Mutating a nanobody against a VapC family toxin

The target is a type II toxin-antitoxin system VapC family toxin from an unclassified Pseudomonas.

Target sequence: MVRSLFDTNILIDHLSGRPLAEQVIHAAHRPMISLITYMEVLVGAGDAKEADTLRHWMGQQFEVVPVSLDIAHEAVLLRQQRRIKLPDAIIWASARLAGAVLVTRNTKDFPETELGVRVQYHL

Starting nanobody, numbered sequentially rather than by an antibody scheme: EVQLVESGGGLVQPGGSLTLSCAASGFVSRILFYAWYRQAPGKKRELVAFINNDGDPEYMDSVKGRFTISRDNAKNSVYLQMNSLRAEDTAVYYCAATVYGRPSVSWGQGTLVTVSS

This is the structural model for those sequences.
Amino acid sequence: MVRSLFDTNILIDHLSGRPLAEQVIHAAHRPMISLITYMEVLVGAGDAKEADTLRHWMGQQFEVVPVSLDIAHEAVLLRQQRRIKLPDAIIWASARLAGAVLVTRNTKDFPETELGVRVQYHL
Amino acid sequence: EVQLVESGGGLVQPGGSLTLSCAASGFVSRILFYAWYRQAPGKKRELVAFINNDGDPEYMDSVKGRFTISRDNAKNSVYLQMNSLRAEDTAVYYCAATVYGRPSVSWGQGTLVTVSS
Repeated sequence: MVRSLFDTNILIDHLSGRPLAEQVIHAAHRPMISLITYMEVLVGAGDAKEADTLRHWMGQQFEVVPVSLDIAHEAVLLRQQRRIKLPDAIIWASARLAGAVLVTRNTKDFPETELGVRVQYHL
Repeated sequence: EVQLVESGGGLVQPGGSLTLSCAASGFVSRILFYAWYRQAPGKKRELVAFINNDGDPEYMDSVKGRFTISRDNAKNSVYLQMNSLRAEDTAVYYCAATVYGRPSVSWGQGTLVTVSS
């Protein structure tokens, strides 16, 4: 079974209490996130106590994928070809090189027609 | 560049089986995913199944339990075993691949599968 790598918005939806995001995360086989997603979630923490809670949760729920040079090179090409912002390009490249499906709700930047992209729900 | 050549398409009765093959050549050293897509007359091309470099597969719901994707890295080939074929499986089947360093998908020319009495 292919692993799932979640974009940042799926985690934000879960933290905002959306039941569909929780369902998708709990159903995933060995879920992953990019280091970029890890950072983006922590940037949103309001204080050190919230940051500690988020670090614990992400460490328990996900494998965090570091940004290798192979991922960086692939992200540059994705950025250039798709005209997406670099953080999104790194997230997508991380999924591709991990052999995982990118799980997103953002069809503008990550079209459903792309190989290895799954749109689990729409807003 | 990667070139993909499909084979194994044909006419088959409902309930029958076929195996599609796809041979990859050219710059094949870092193929990340192989996939099979299909396009029925008047329909958009749709993903059927894909397989990553580790051999982990994924399938669209309508083919789960009937189709099996596999790859042979030594032969740079990917296969689609299609069982319990139905009329709605009639389509041109395309092999596709993604390669590290080339974000665009590489496509084969397609092979026709017709499921009819």

All structures and outcomes here are computed predictions, not measurements, and real binding may differ.

Round 1 combines N52D in the nanobody's CDR2 with Y100F and G101F in CDR3. Predicted affinity falls sharply. In the starting design, N52 and Y100 hydrogen-bond to the target backbone at G99 and D70, respectively, and the backbone of G101 bonds to target E74. The mutations add a charge, remove a hydroxyl and put a ring where there was no side chain. The variant cannot be placed reliably on the target, and no single mutation can be blamed. The starting design remains the baseline.

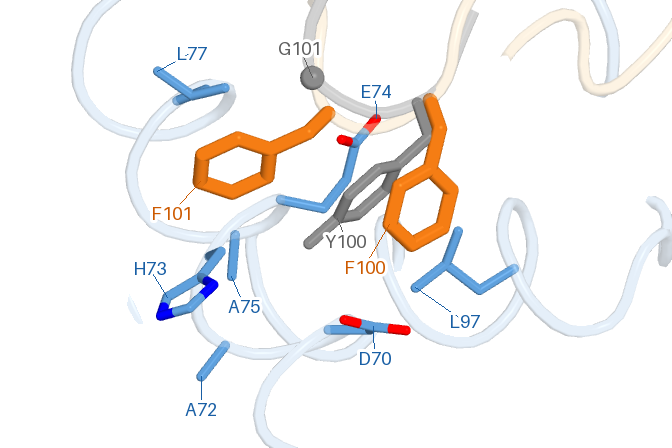
Y100F and G101F overlaid on the baseline pose near target D70, E74 and L97, with old side chains gray, new ones orange and target residues blue. In every panel, a dashed line is a polar contact in that particular model; the text follows the consensus of the predictions, so the two can differ.

Round 2 tries G101Y alone, and the result is a large predicted loss. The binder's glycine brings its backbone up to E74 on a target helix, whereas the tyrosine variant has no dependable binding position. A ring may not fit here, or the loop may need a bend that glycine adopts more easily than other residues.

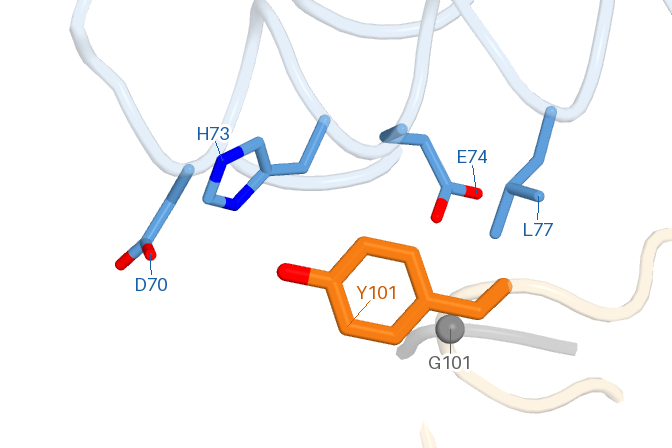
G101Y beside target D70, H73, E74 and L77.

Round 3 makes F50M and N52R in CDR2 and P103G in CDR3. It comes out far behind in the prediction. In the baseline, F50 rests against target V2, V101 and L115, N52 bonds to the backbone of target G99, and P103 lies along target L77, L78 and Q81. The variant's contacts are too uncertain to read. Losing an aromatic ring, enlarging a polar residue and loosening a loop could each contribute.

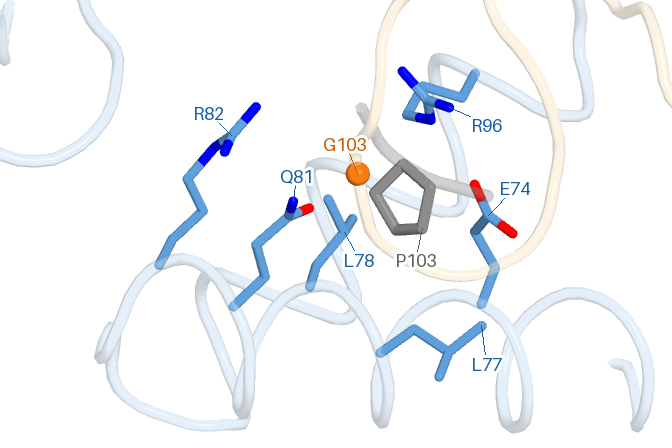
P103G overlaid on the baseline pose, with target L77, L78 and Q81.

With P57M in CDR2 and T98M in CDR3, round 4 sees predicted affinity decrease. Binder residue 57 only grazes target M1 and V2, before and after. M98 keeps the threonine's contact with target L115 and also reaches target R96, while binder E58 gains contact with target V2. These contacts do not explain the loss, a reminder that touching more of the target need not help.

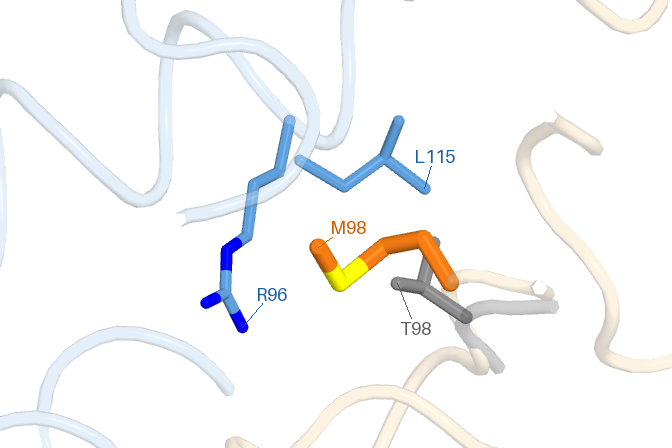
T98M with target R96 and L115.

Round 5 pairs R30Y in CDR1 with G101N, a combination predicted to be harmful. R30 forms a salt bridge with target D70, but the uncharged tyrosine finds no lasting partner. N101 retains the backbone bond to target E74 and adds contact with target L77. The cost could come from the lost charge pair, the replaced glycine or both.

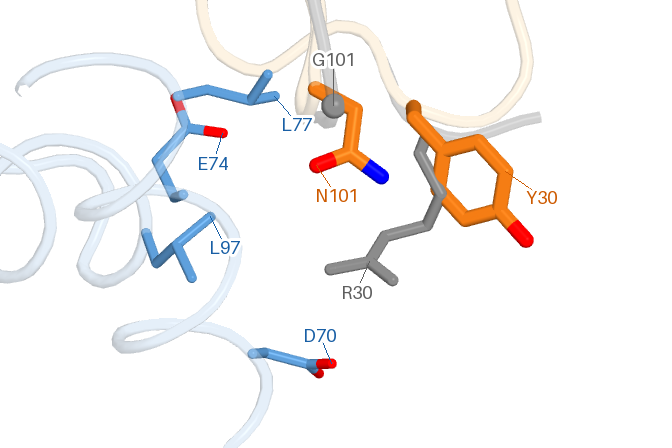
G101N and R30Y near target D70, E74, L77 and L97.

Round 6 introduces F33N in CDR1, and predicted affinity falls. The phenylalanine covers target G99 and L115. Asparagine gives up that coverage for a hydrogen bond to the backbone of target R96. Elsewhere, binder F50 loses target V101, although binder E58 and P103 gain contacts. The new polar bond apparently cannot replace a nonpolar side chain against the target's leucine.

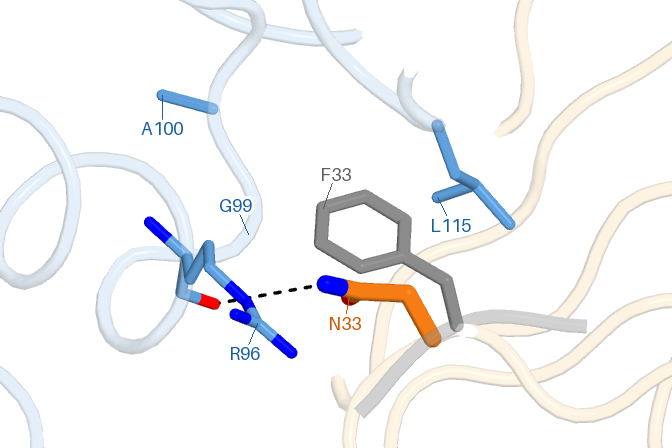
F33N among target R96, G99, A100 and L115.

Round 7 changes CDR3 with T98V, Y100A and R102L. Predicted affinity is about the same, and the mutations are not kept. Valine, similar in shape to threonine, still meets target L115. Alanine gives up the tyrosine's hydrogen bond to target D70 and its close fit against target E74 and L97, while L102 gains a backbone bond to target R96. Either the tyrosine contributes little overall, or the other mutations offset its loss.

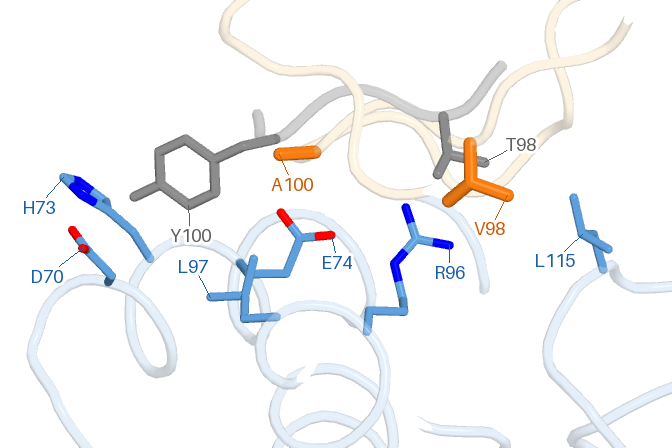
Y100A and T98V with target D70, E74, R96, L97 and L115.

In round 8, L32K in CDR1 brings a steep predicted loss. The leucine nestles against R96 and L97 on a target helix, and with lysine there the prediction settles on no clear complex. A plausible reason is that lysine puts a positive charge beside both an arginine and a nonpolar side chain.

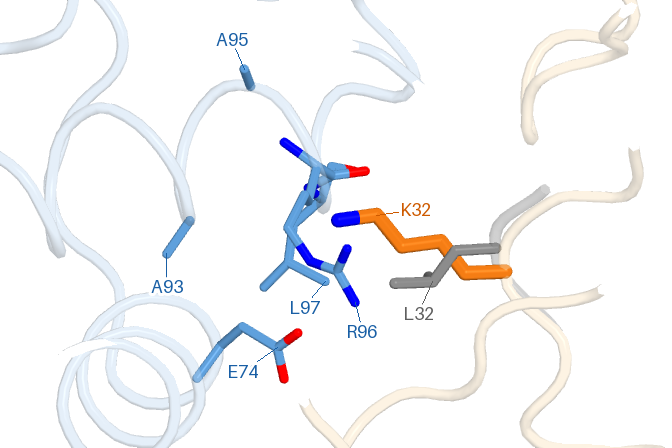
L32K overlaid on the baseline pose near target E74, R96 and L97.

Round 9 tests P57F, which comes out behind in the prediction. Like proline, phenylalanine only brushes target M1 and V2, so the larger ring gains nothing visible. Meanwhile binder T98 loses contact with target L115. Bulk at this edge of CDR2 may shift how the nanobody sits, which would also fit the result with methionine in round 4.

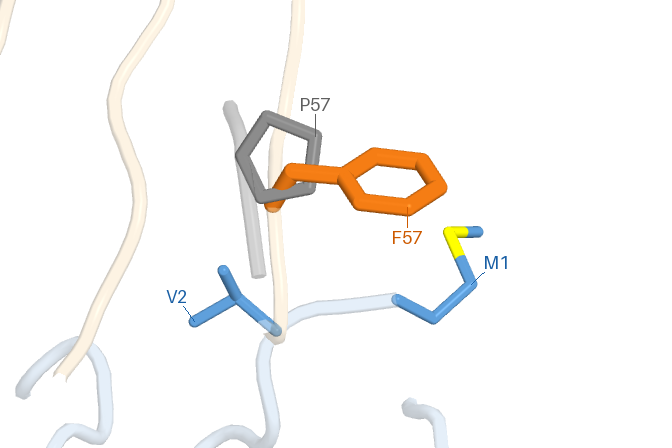
P57F beside target M1 and V2.

Predicted effects in CDR3 are the subject of round 10, where P103N makes predicted affinity decrease. Asparagine hydrogen-bonds to target Q81 and R82 but abandons the proline's contacts with target L77 and L78, and binder T98 again parts from target L115. Exposed hydrogen bonds compete with water, so they may be worth less than proline's nonpolar surface and rigidity.

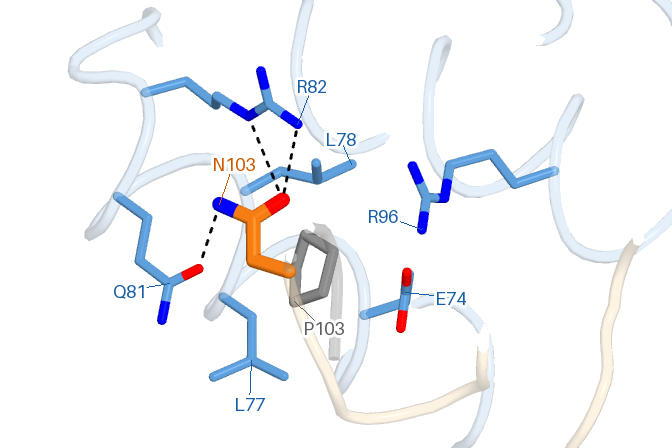
P103N with target L77, L78, Q81 and R82.

Round 11 makes Y100L, and predicted affinity rises. Leucine keeps the tyrosine's contacts with target E74 and L97 but drops those with target D70, including the hydrogen bond. Binder Y37 now bonds to the backbone of target T113, and the backbone of binder G101 to target Q81, while binder L32 loses target L97. A smaller nonpolar side chain may let the interface settle more comfortably while retaining contact that alanine lacks. This variant becomes the baseline.

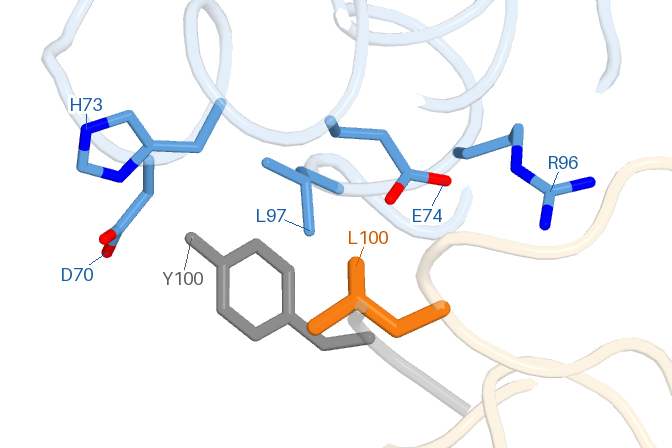
Y100L near target D70, H73, E74, R96 and L97.

Round 12 adds F33M in CDR1 and V105T in CDR3, for a predicted gain. Methionine loses the ring's contact with target G99 but, unlike asparagine, stays against target L115. Where V105 only skims target L115, threonine hydrogen-bonds to that residue's backbone and engages target E114 through both side chain and backbone. Binder S104 gains a bond to target R82 as binder P103 loses one, binder E58 meets target V2, and the bond from binder Y37 disappears. Adding a hydroxyl without adding bulk is an attractive explanation, but neither mutation is tested alone. Both join the baseline.

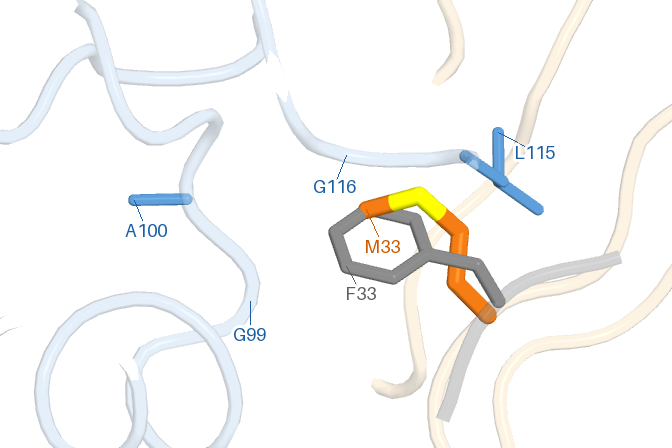
F33M with target G99, A100, L115 and G116.

Round 13 places A96F and A97L at the base of CDR3. Predicted affinity falls a long way. Both binder alanines make only glancing contact with target L115, and the variant yields no trustworthy arrangement of the two proteins. Large side chains here may crowd the interface or distort the loop's foundation, since light contact does not imply spare room.

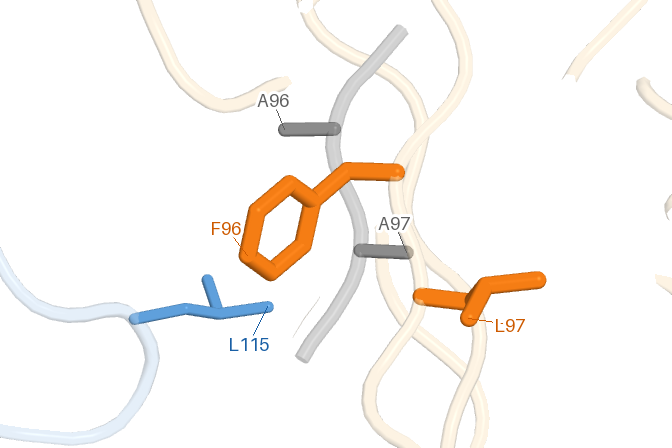
A96F and A97L beside target L115.

Round 14 combines M33I, T98V and S104G and is predicted to be very harmful. I33 and V98 both still touch target L115. Glycine trades the serine's bond to target R82 for a backbone bond to target E114, and neighboring binder T105 loses its bonds to target E114 and L115. A more flexible CDR3 may have rearranged, though the branched isoleucine or the valine could also play a part.

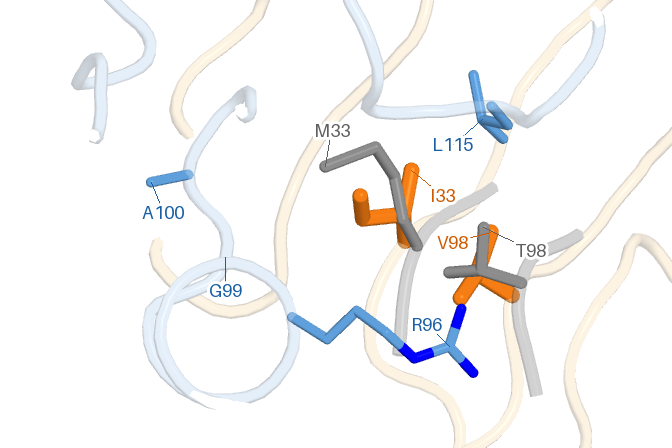
M33I and T98V with target R96, G99, A100 and L115.

Round 15 tries R102L and S104H in CDR3. The pair is predicted to be harmless but no help, so the baseline stands. Binder residue 102 bonds to target R96 through its backbone, which leucine can do as well as arginine. Histidine preserves the serine's bond to target R82 and also leans against it. Small gains and losses nearby appear to cancel: binder P103, for example, gains a backbone bond to target R82 but loses target L78.

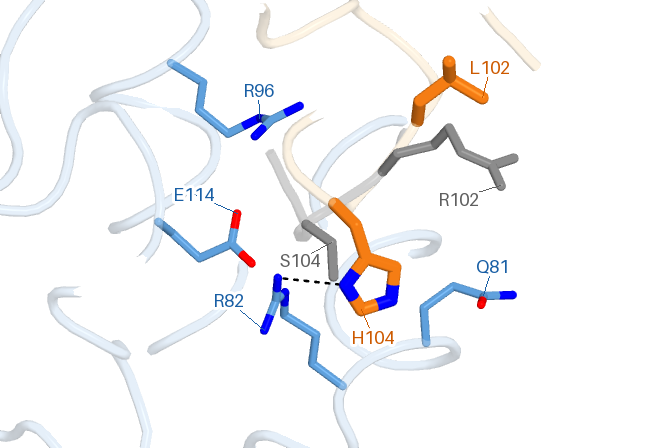
S104H and R102L near target Q81, R82, R96 and E114.

Round 16 brings together N53D and P57A in CDR2 and V99I in CDR3. It comes out ahead in the prediction. Binder residue 53 has no consistent target partner in either form, A57 remains at the fringe near target V2, and I99 keeps the valine's backbone bond to target R96. Binder F50, E58 and G101 even lose contacts with target L115, V2 and Q81, respectively. The contacts do not account for the gain, which might reflect charge or loop shape. All three mutations enter the baseline.

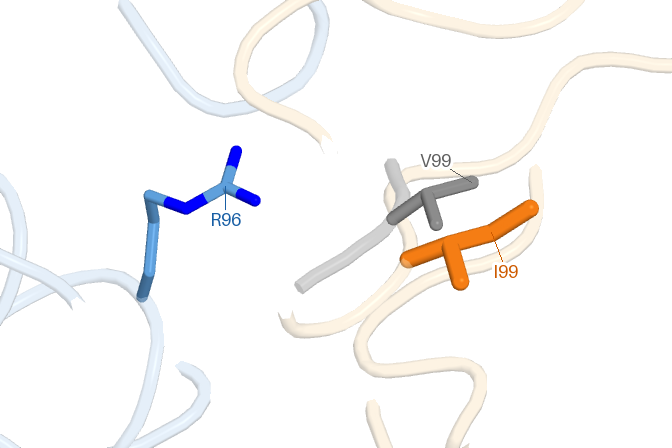
V99I beside target R96.

Round 17 makes R30H in CDR1, and predicted affinity is essentially unchanged. In this baseline the arginine no longer pairs with target D70 and only grazes target L97, while histidine makes no persistent contact. There seems to be little to lose at this position, and the mutation is not kept.

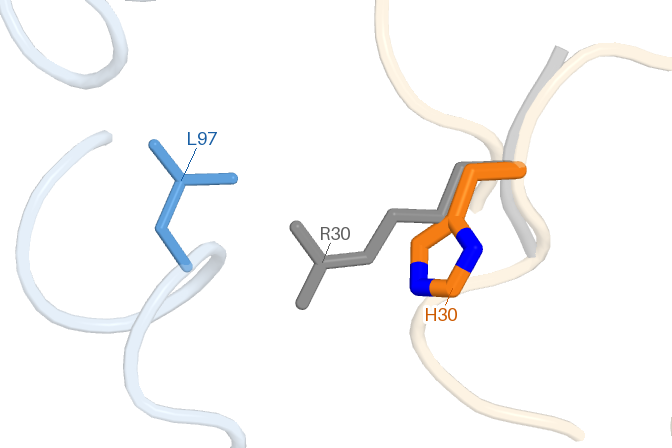
R30H beside target L97.

The best design overall is the round 16 baseline, carrying F33M, N53D, P57A, V99I, Y100L and V105T. It comes out far ahead of the start in the prediction, and its interface is modelled with confidence.

Final sequence: EVQLVESGGGLVQPGGSLTLSCAASGFVSRILMYAWYRQAPGKKRELVAFINDDGDAEYMDSVKGRFTISRDNAKNSVYLQMNSLRAEDTAVYYCAATILGRPSTSWGQGTLVTVSS

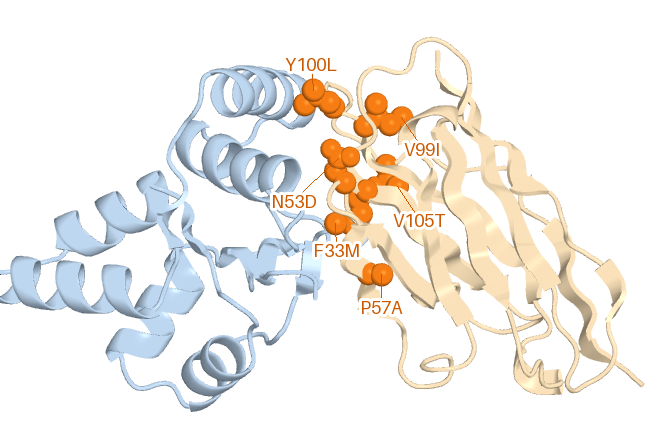
The whole final complex, with the target pale blue, the binder pale orange and side chains that differ from the start as orange spheres.

The predictions favor a binder that surrounds target L115 with nonpolar surface, supplied here by M33, A35 and T98. They also favor hydrophobic residues along the target's helices, with binder L32 against target R96, L100 against target L97 and P103 against target L78 and Q81. In CDR2, the best design retains aromatic F50 on target V2 and V101, the N52 amide at target G99, D56 against target M1 and V2, and acidic E58 paired with target R118, although none of these is tested alone.

In CDR3, the favored pattern uses the backbone of binder I99 and R102 to hold target R96 and a glycine at 101 to reach target E74. Hydrogen-bonding side chains at binder positions 104 and 105 serve target R82 and the target's E114–L115 loop, respectively.

The predictions argue against a positive charge at binder position 32, bulk at 57, 101 or the 96–97 pair, and trading nonpolar contact at 33 or 103 for hydrogen bonds. New glycines at 103 or 104 also warrant caution, though they appear only alongside other mutations. Overall, modestly sized side chains that preserve the nonpolar contacts and CDR3's backbone bonds fare best in the predictions.